The target is a response regulatory domain-containing protein from Archaea, or possibly one domain of it: MNSKTNCEVALTHLKNKQFITAHNLFLNQADSVKKTEYLKSALLYMLAAECKTRQGKESKDEIEQAGNLFLQYSKTKTSKNIQGALLCASKCFLSLGEYDKAKISYQKAKTIISSTIEISRPIVIIEDSKAITMKLQNYVEKLGYDKILVYENGKDGLEGCKKLFSENKHPIVLLDMGLPDFDGDVIAMKLLKEKIDLQIIVITADDKTSKRVNKTISSGVAAFIQKPFTLDEIKNAVDVAESEYSLLQ

The starting binder is a nanobody, numbered sequentially along its chain: QVQLVESGGGLVQAGGSLRLSCAASGSDFRLYIMGWYRQAPGKQREVVATSFGPGFTSYADSVKGRFTISRDNDKNTVDLQMNNLKPEDTADYYCRALRFRGLFTIESYWGQGTQVTVSS

Predicted structure:
Amino acid sequence: MNSKTNCEVALTHLKNKQFITAHNLFLNQADSVKKTEYLKSALLYMLAAECKTRQGKESKDEIEQAGNLFLQYSKTKTSKNIQGALLCASKCFLSLGEYDKAKISYQKAKTIISSTIEISRPIVIIEDSKAITMKLQNYVEKLGYDKILVYENGKDGLEGCKKLFSENKHPIVLLDMGLPDFDGDVIAMKLLKEKIDLQIIVITADDKTSKRVNKTISSGVAAFIQKPFTLDEIKNAVDVAESEYSLLQ
Amino acid sequence: QVQLVESGGGLVQAGGSLRLSCAASGSDFRLYIMGWYRQAPGKQREVVATSFGPGFTSYADSVKGRFTISRDNDKNTVDLQMNNLKPEDTADYYCRALRFRGLFTIESYWGQGTQVTVSS
């Protein structure tokens, strides 16, 4: 039994709107690695929480576990993004109304030296279609973004984002699901491993993924936009990403 | 759905005080992060003060010690007491209600704003 294989099965059930089955698989995987892989476990608990939200059920237990695991991740020697982990923990606790825990996590994050000097955030487009890229680039330029980086595959997109992270930049990532080298889910997870508070907007042609009501998915992991898309859809997704970013600064 | 109505703006002399109030409709007010933002002419909108919850606030450096945010979860209000006002505080002031539903979901609502003018 391989955790990669189990994750692909759970993601397939989520994609097919089999939320109860997906929830159980994400939860079991999160439990199985929670003592050894804090970040992976935290993200799996958040995926389990999303499955409950899609069922109209409360997800407080999953969010609490994720918050605690983000805190544990922030304390490890291998933590690459301690401030990001603390901010994610604070978001989990705020969503639960646990203000004391949220305040402690937030205050710890603010004491870590991290400069966000970039007034205009970079836009990263990871998309292999030049027609779609030109359309996306035109739209984000109309929204006032002038630092736009385009990558035609997942590997180059990941390396480009890593460079931005090393420069303390906080890009908004527009990610196509149908990349030539990796599925978008894999790229999104790799990016979040590098920067767990990264805002990723997913763009897809897949009708099955477009049937998911995406009102509850915000910046950071996924907001879904179906191709073909409009300027207003891009604007709304970017506005959500900017709102979360400005609040947590 | 949350609706926000600001009040309390107006014209005031430098060194004076104003109290802004924001009334919110809807349930679960306690779970909302309530904030005051401002936008001066030709400038970008900026955060002024944030109430994340009871005893959990944050202020922009330019207003620390002069402005105080307070909330009343029974009345669904958030107020901004602005003391020792300066001409550079002149702006439209906006109330915002924001709620995280876990890591992935954010709800955000804005009021229509109230004008504050500080004369020298």

All structures and outcomes here are computed, and no binding measurement supports them.

The first round puts alanine in place of the binder's Gly55 in CDR2 and serine in place of Arg96 in CDR3. The glycine backbone hydrogen-bonds to the target's Lys103, and the arginine to its Ser243. The variant ranks far worse, and the starting binder remains the working design. No reliable binding arrangement emerges. A methyl group may strain the glycine's turn, or serine may be too short to replace arginine, but the two effects cannot be separated.

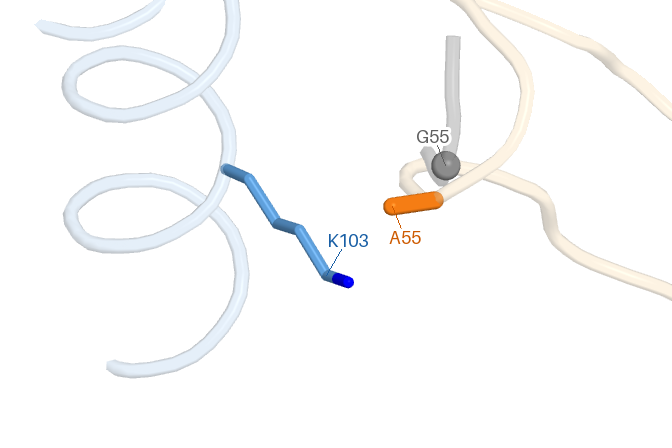
Alanine in place of Gly55 near target Lys103, with old side chains gray, new ones orange and target residues blue. In every panel, a dashed line is a polar contact in that particular model; the discussion ignores those that don't recur across predictions.

Round two tries glycine in place of Pro54, a CDR2 residue resting against the target's Tyr99. This edit is predicted to be deleterious and is dropped. The model cannot place the variant with confidence, perhaps because glycine removes both a packing surface and the ring that stiffens the loop.

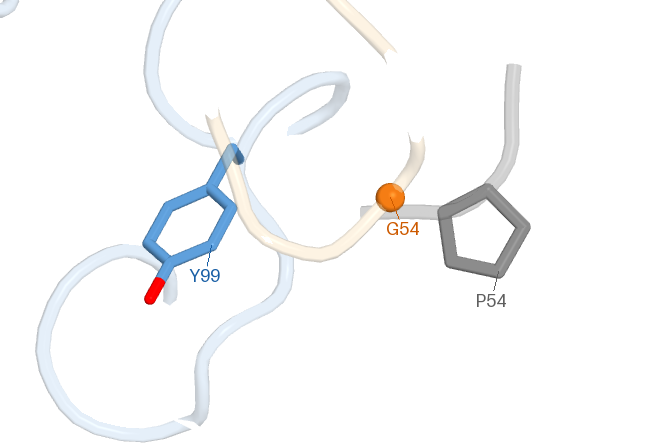
Glycine in place of Pro54, beside target Tyr99.

Round three combines glutamate in place of Ser58 in CDR2 with histidine in place of Ile106 in CDR3. The serine only grazes the target's Tyr106, while the isoleucine lies against its Ser218 and Glu244. The pair ranks better and enters the working design. The new glutamate packs against and hydrogen-bonds to Tyr106, and forms a salt bridge with target Lys110. The histidine finds no lasting partner, although binder Thr105 gains a hydrogen bond to target Glu50. The glutamate's reach and charge offer a plausible explanation, but neither edit is tested alone.

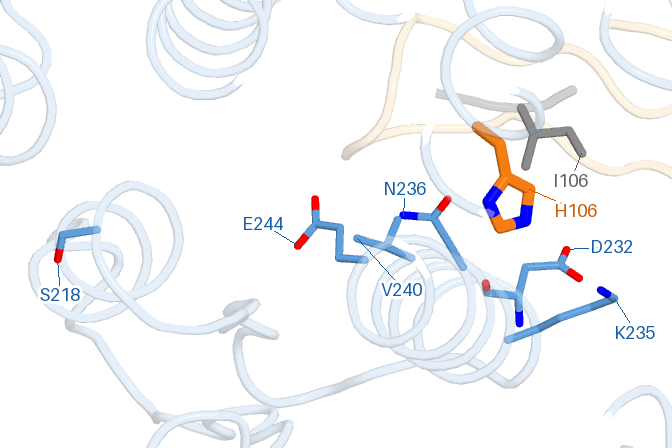
Histidine in place of Ile106, with target residues including Ser218 and Glu244.

In round four, CDR3 receives phenylalanine in place of Leu103 and threonine in place of His106. The leucine contacts the target's Met46, Cys88 and Lys91, whereas the histidine has no regular contact. The predicted effect is neutral, so neither is kept. Phenylalanine meets the same residues and adds a backbone hydrogen bond to Lys91, while threonine stays unengaged. One hydrophobic side chain seems to serve about as well as the other.

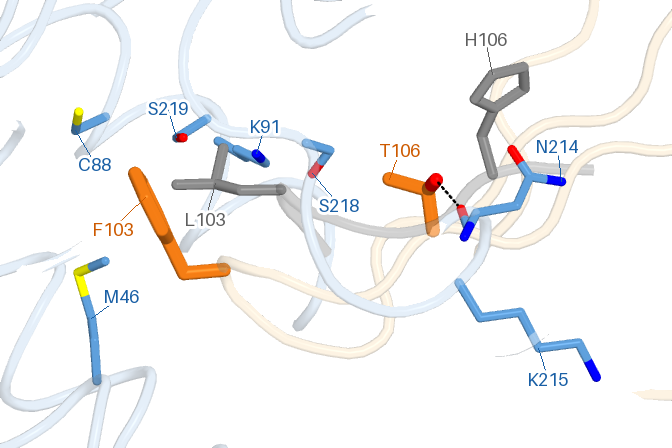
Phenylalanine in place of Leu103 and threonine in place of His106, with target residues including Met46, Cys88 and Lys91.

Round five tests phenylalanine in place of the binder's unpartnered His106. The ranking hardly moves, and histidine stays. The new ring merely brushes target Ser219, Val221 and Ala222, probably burying too little surface to matter.

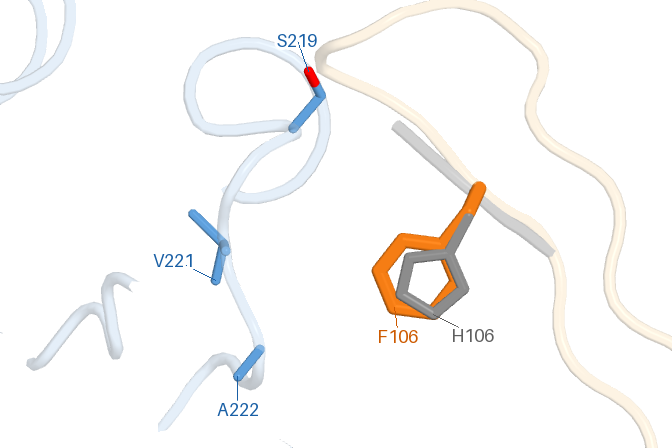
Phenylalanine in place of His106, near target Ser219, Val221 and Ala222.

Round six returns to threonine in place of the same unengaged His106, now by itself. It is predicted to be neutral and is not adopted. Threonine hydrogen-bonds to target Glu244, and binder Arg96 bonds to target Ser243, but framework Arg45 approaches the similarly charged target Lys235. These changes may offset one another. The result also suggests that round four's phenylalanine is itself roughly neutral.

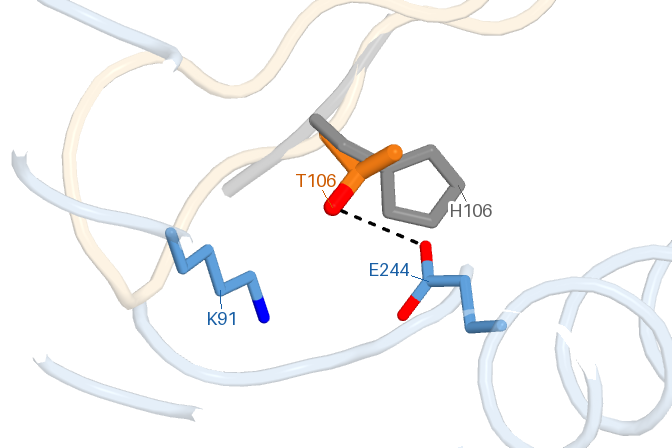
Threonine in place of His106, with target Lys91 and Glu244.

Round seven introduces tyrosine in place of Phe56 in CDR2 and glutamate in place of Leu103 in CDR3. The phenylalanine sits against the target's Leu94, Ala102, Lys103 and Tyr106, and the leucine against Met46, Cys88 and Lys91. The variant is expected to be a much weaker binder and is discarded. It has no dependable modelled position. Burying a carboxylate where leucine and phenylalanine both fit would be costly, though the added hydroxyl at position 56 may also contribute.

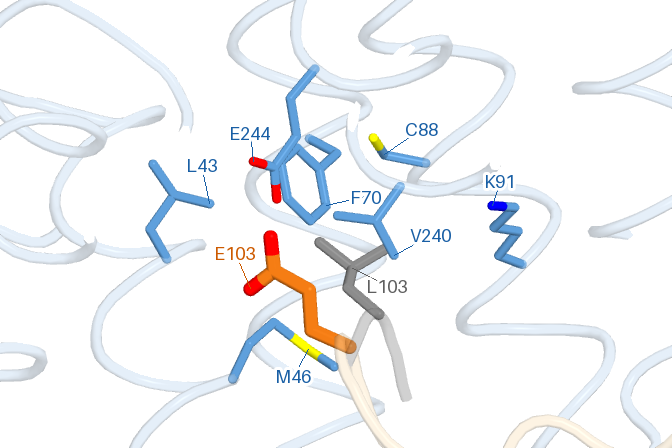
Glutamate in place of Leu103, among target residues including Met46, Phe70, Cys88 and Lys91.

Round eight pairs glycine in place of Pro54, which contacts target Tyr99, with aspartate in place of His106, which lacks a stable partner. It ranks far worse, leaving the working design unchanged. The model again settles on no convincing complex. Since the glycine is already unfavorable alone in round two, any further penalty from the aspartate is uncertain.

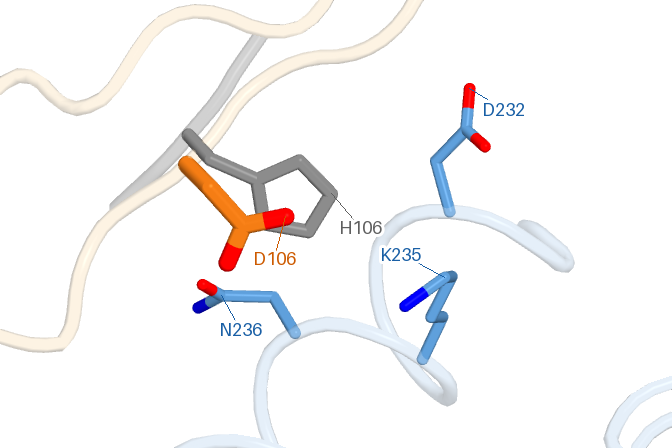
Aspartate in place of His106, with target Asp232, Lys235 and Asn236.

Round nine makes a single CDR3 edit, tryptophan in place of Phe100, whose ring lies against the target's Lys91. The edit is predicted to be beneficial and is carried forward. The binder shifts, and tryptophan packs against target Met46, Phe70, Cys88, Lys91 and Cys92, much of it surface previously used by binder Leu103. That leucine leaves Cys88, and binder Phe104 leaves Met46, while Leu31 in CDR1 gains target Ser95 and Leu96. The larger indole probably fills this mostly hydrophobic pocket well enough to repay the rearrangement.

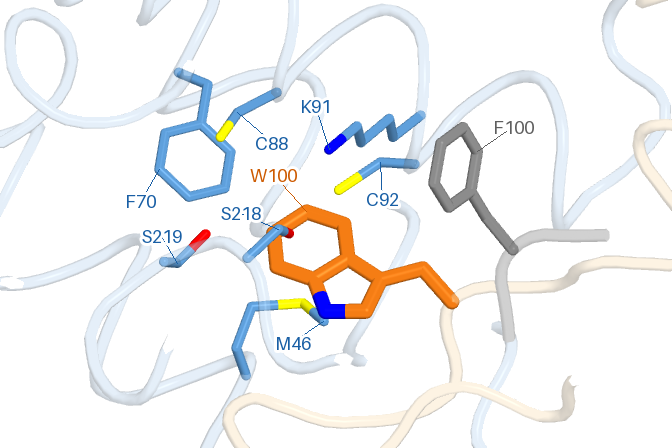
Tryptophan in place of Phe100, with target residues including Met46, Phe70, Cys88, Lys91 and Cys92.

Round ten brings valine in place of Ile33 in CDR1 and glutamine in place of Gly53 in CDR2. The isoleucine packs against target Leu94, and the glycine lightly touches target Tyr99. This combination ranks far worse and is set aside. Valine loses Leu94, and glutamine gains no firmer hold on Tyr99. As the binder moves, its Pro54 loses Tyr99 and its Arg30 loses a hydrogen bond to the target's Gly97 backbone. Shortening one side chain and crowding the turn with another could each be responsible.

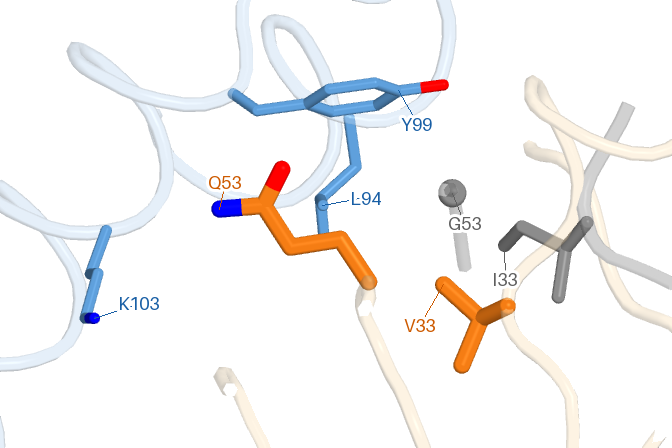
Valine in place of Ile33 and glutamine in place of Gly53, with target Leu94, Tyr99 and Lys103.

Round eleven uses alanine in place of Leu31 in CDR1 and asparagine in place of Ser108 in CDR3. The leucine rests on target Ser95 and Leu96, and the serine makes no persistent contact. A stronger binder is expected, and this becomes the working design. Alanine only skims target residues Leu94 to Gly97, while asparagine forms a backbone-to-backbone hydrogen bond with target Thr216. Binder Asp28 gains a salt bridge to target Lys60, although binder Arg99 loses one to target Glu58. The smaller residue may let CDR1 settle more comfortably, but the contacts do not show which edit matters.

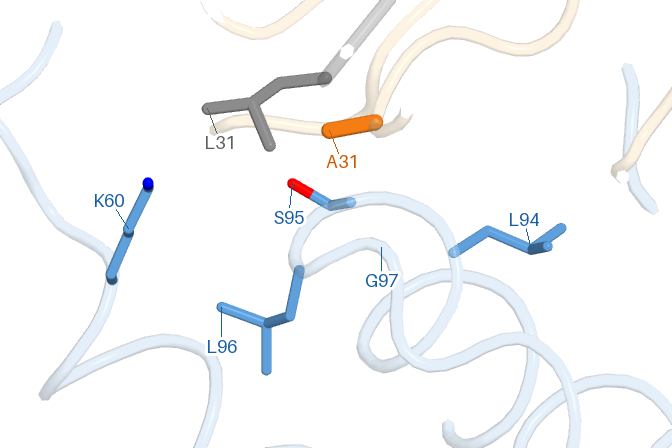
Alanine in place of Leu31, near target Lys60 and Leu94 to Gly97.

In round twelve, CDR3 takes alanine in place of Arg96 and proline in place of Gly102. Both original residues make only glancing contact, the arginine with target Ser219 and Leu248, the glycine with Met46, Ala49 and Glu50. The pair is predicted to be strongly deleterious and is not retained. Proline packs against Met46 and alanine has no partner, but the binder repositions, breaking its Asp28 salt bridge and Arg30's contacts with target Gly97 and Tyr99. Proline may distort the loop, or the arginine may help support it.

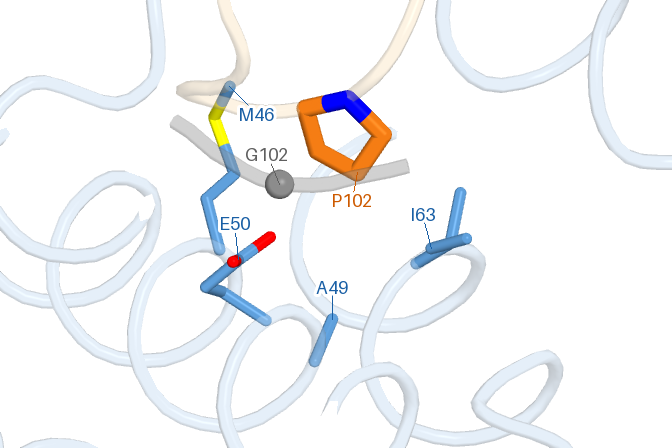
Proline in place of Gly102, with target Met46, Ala49, Glu50 and Ile63.

Round thirteen sets aspartate in place of Phe56 in CDR2 and valine in place of Thr105 in CDR3. The phenylalanine covers target Leu94, Ala102, Lys103 and Tyr106, while the threonine hydrogen-bonds to Glu50 and packs against Ile217. The variant ranks far worse, so the working design stands. No trustworthy arrangement is found. Aspartate puts charge on a largely nonpolar patch and valine removes a bonding hydroxyl, and either could explain the decline.

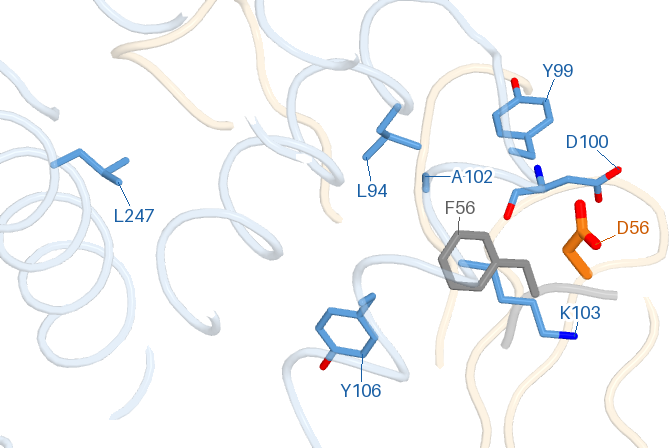
Aspartate in place of Phe56, with target residues including Leu94, Ala102, Lys103 and Tyr106.

Round fourteen examines asparagine in place of the binder's Gly53, which is in slight contact with target Tyr99. A much weaker binder is predicted, and the edit is rejected. Its placement on the target is unresolved. Together with the glutamine variant, this suggests that the CDR2 turn needs glycine's small size or backbone freedom.

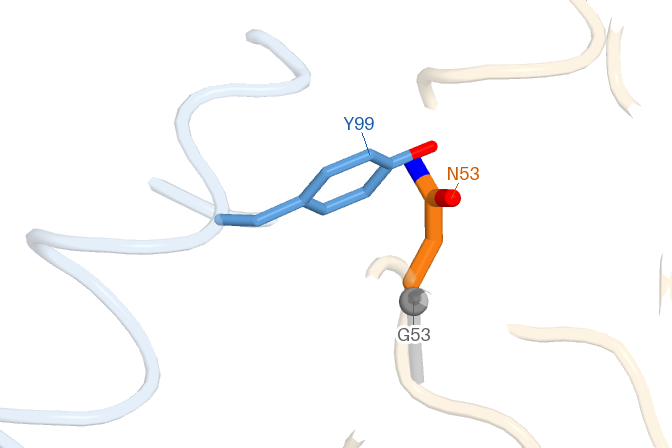
Asparagine in place of Gly53, beside target Tyr99.

The best design overall comes from round eleven and carries Ala31, Glu58, Trp100, His106 and Asn108. It ranks far better than the starting binder, and its interface is predicted with confidence.

Its sequence is: QVQLVESGGGLVQAGGSLRLSCAASGSDFRAYIMGWYRQAPGKQREVVATSFGPGFTEYADSVKGRFTISRDNDKNTVDLQMNNLKPEDTADYYCRALRWRGLFTHENYWGQGTQVTVSS

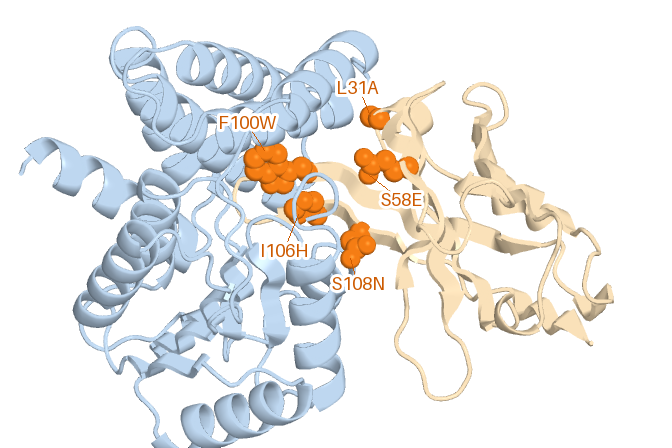
The final complex, with the target pale blue, the binder pale orange and side chains that differ from the start as orange spheres.

For this target, the predictions favor a large aromatic residue at binder position 100, where tryptophan fills the pocket formed by target Met46, Phe70, Cys88, Lys91 and Cys92. This is the only gain isolated to one edit. Further along CDR3, the best model has hydrophobic Leu103 and Phe104 against target Leu47 and nearby residues, and Thr105 bonding to target Glu50. Position 106 accepts histidine, threonine or phenylalanine about equally before the tryptophan is introduced.

In CDR2, the predictions favor keeping Gly53 and Pro54 beside target Tyr99. Evidence from paired edits also supports Gly55, Phe56 against target Leu94 and Tyr106, and glutamate at binder position 58 bonding to that tyrosine. With the same caveat, they favor Ile33 against target Leu94, a small residue at binder position 31, asparagine at 108, and retaining Arg96 and Gly102. The changes to avoid are those that crowd or loosen the CDR2 turn and, less certainly, those that stiffen CDR3 at position 102 or put acidic side chains at the hydrophobic positions 56 and 103.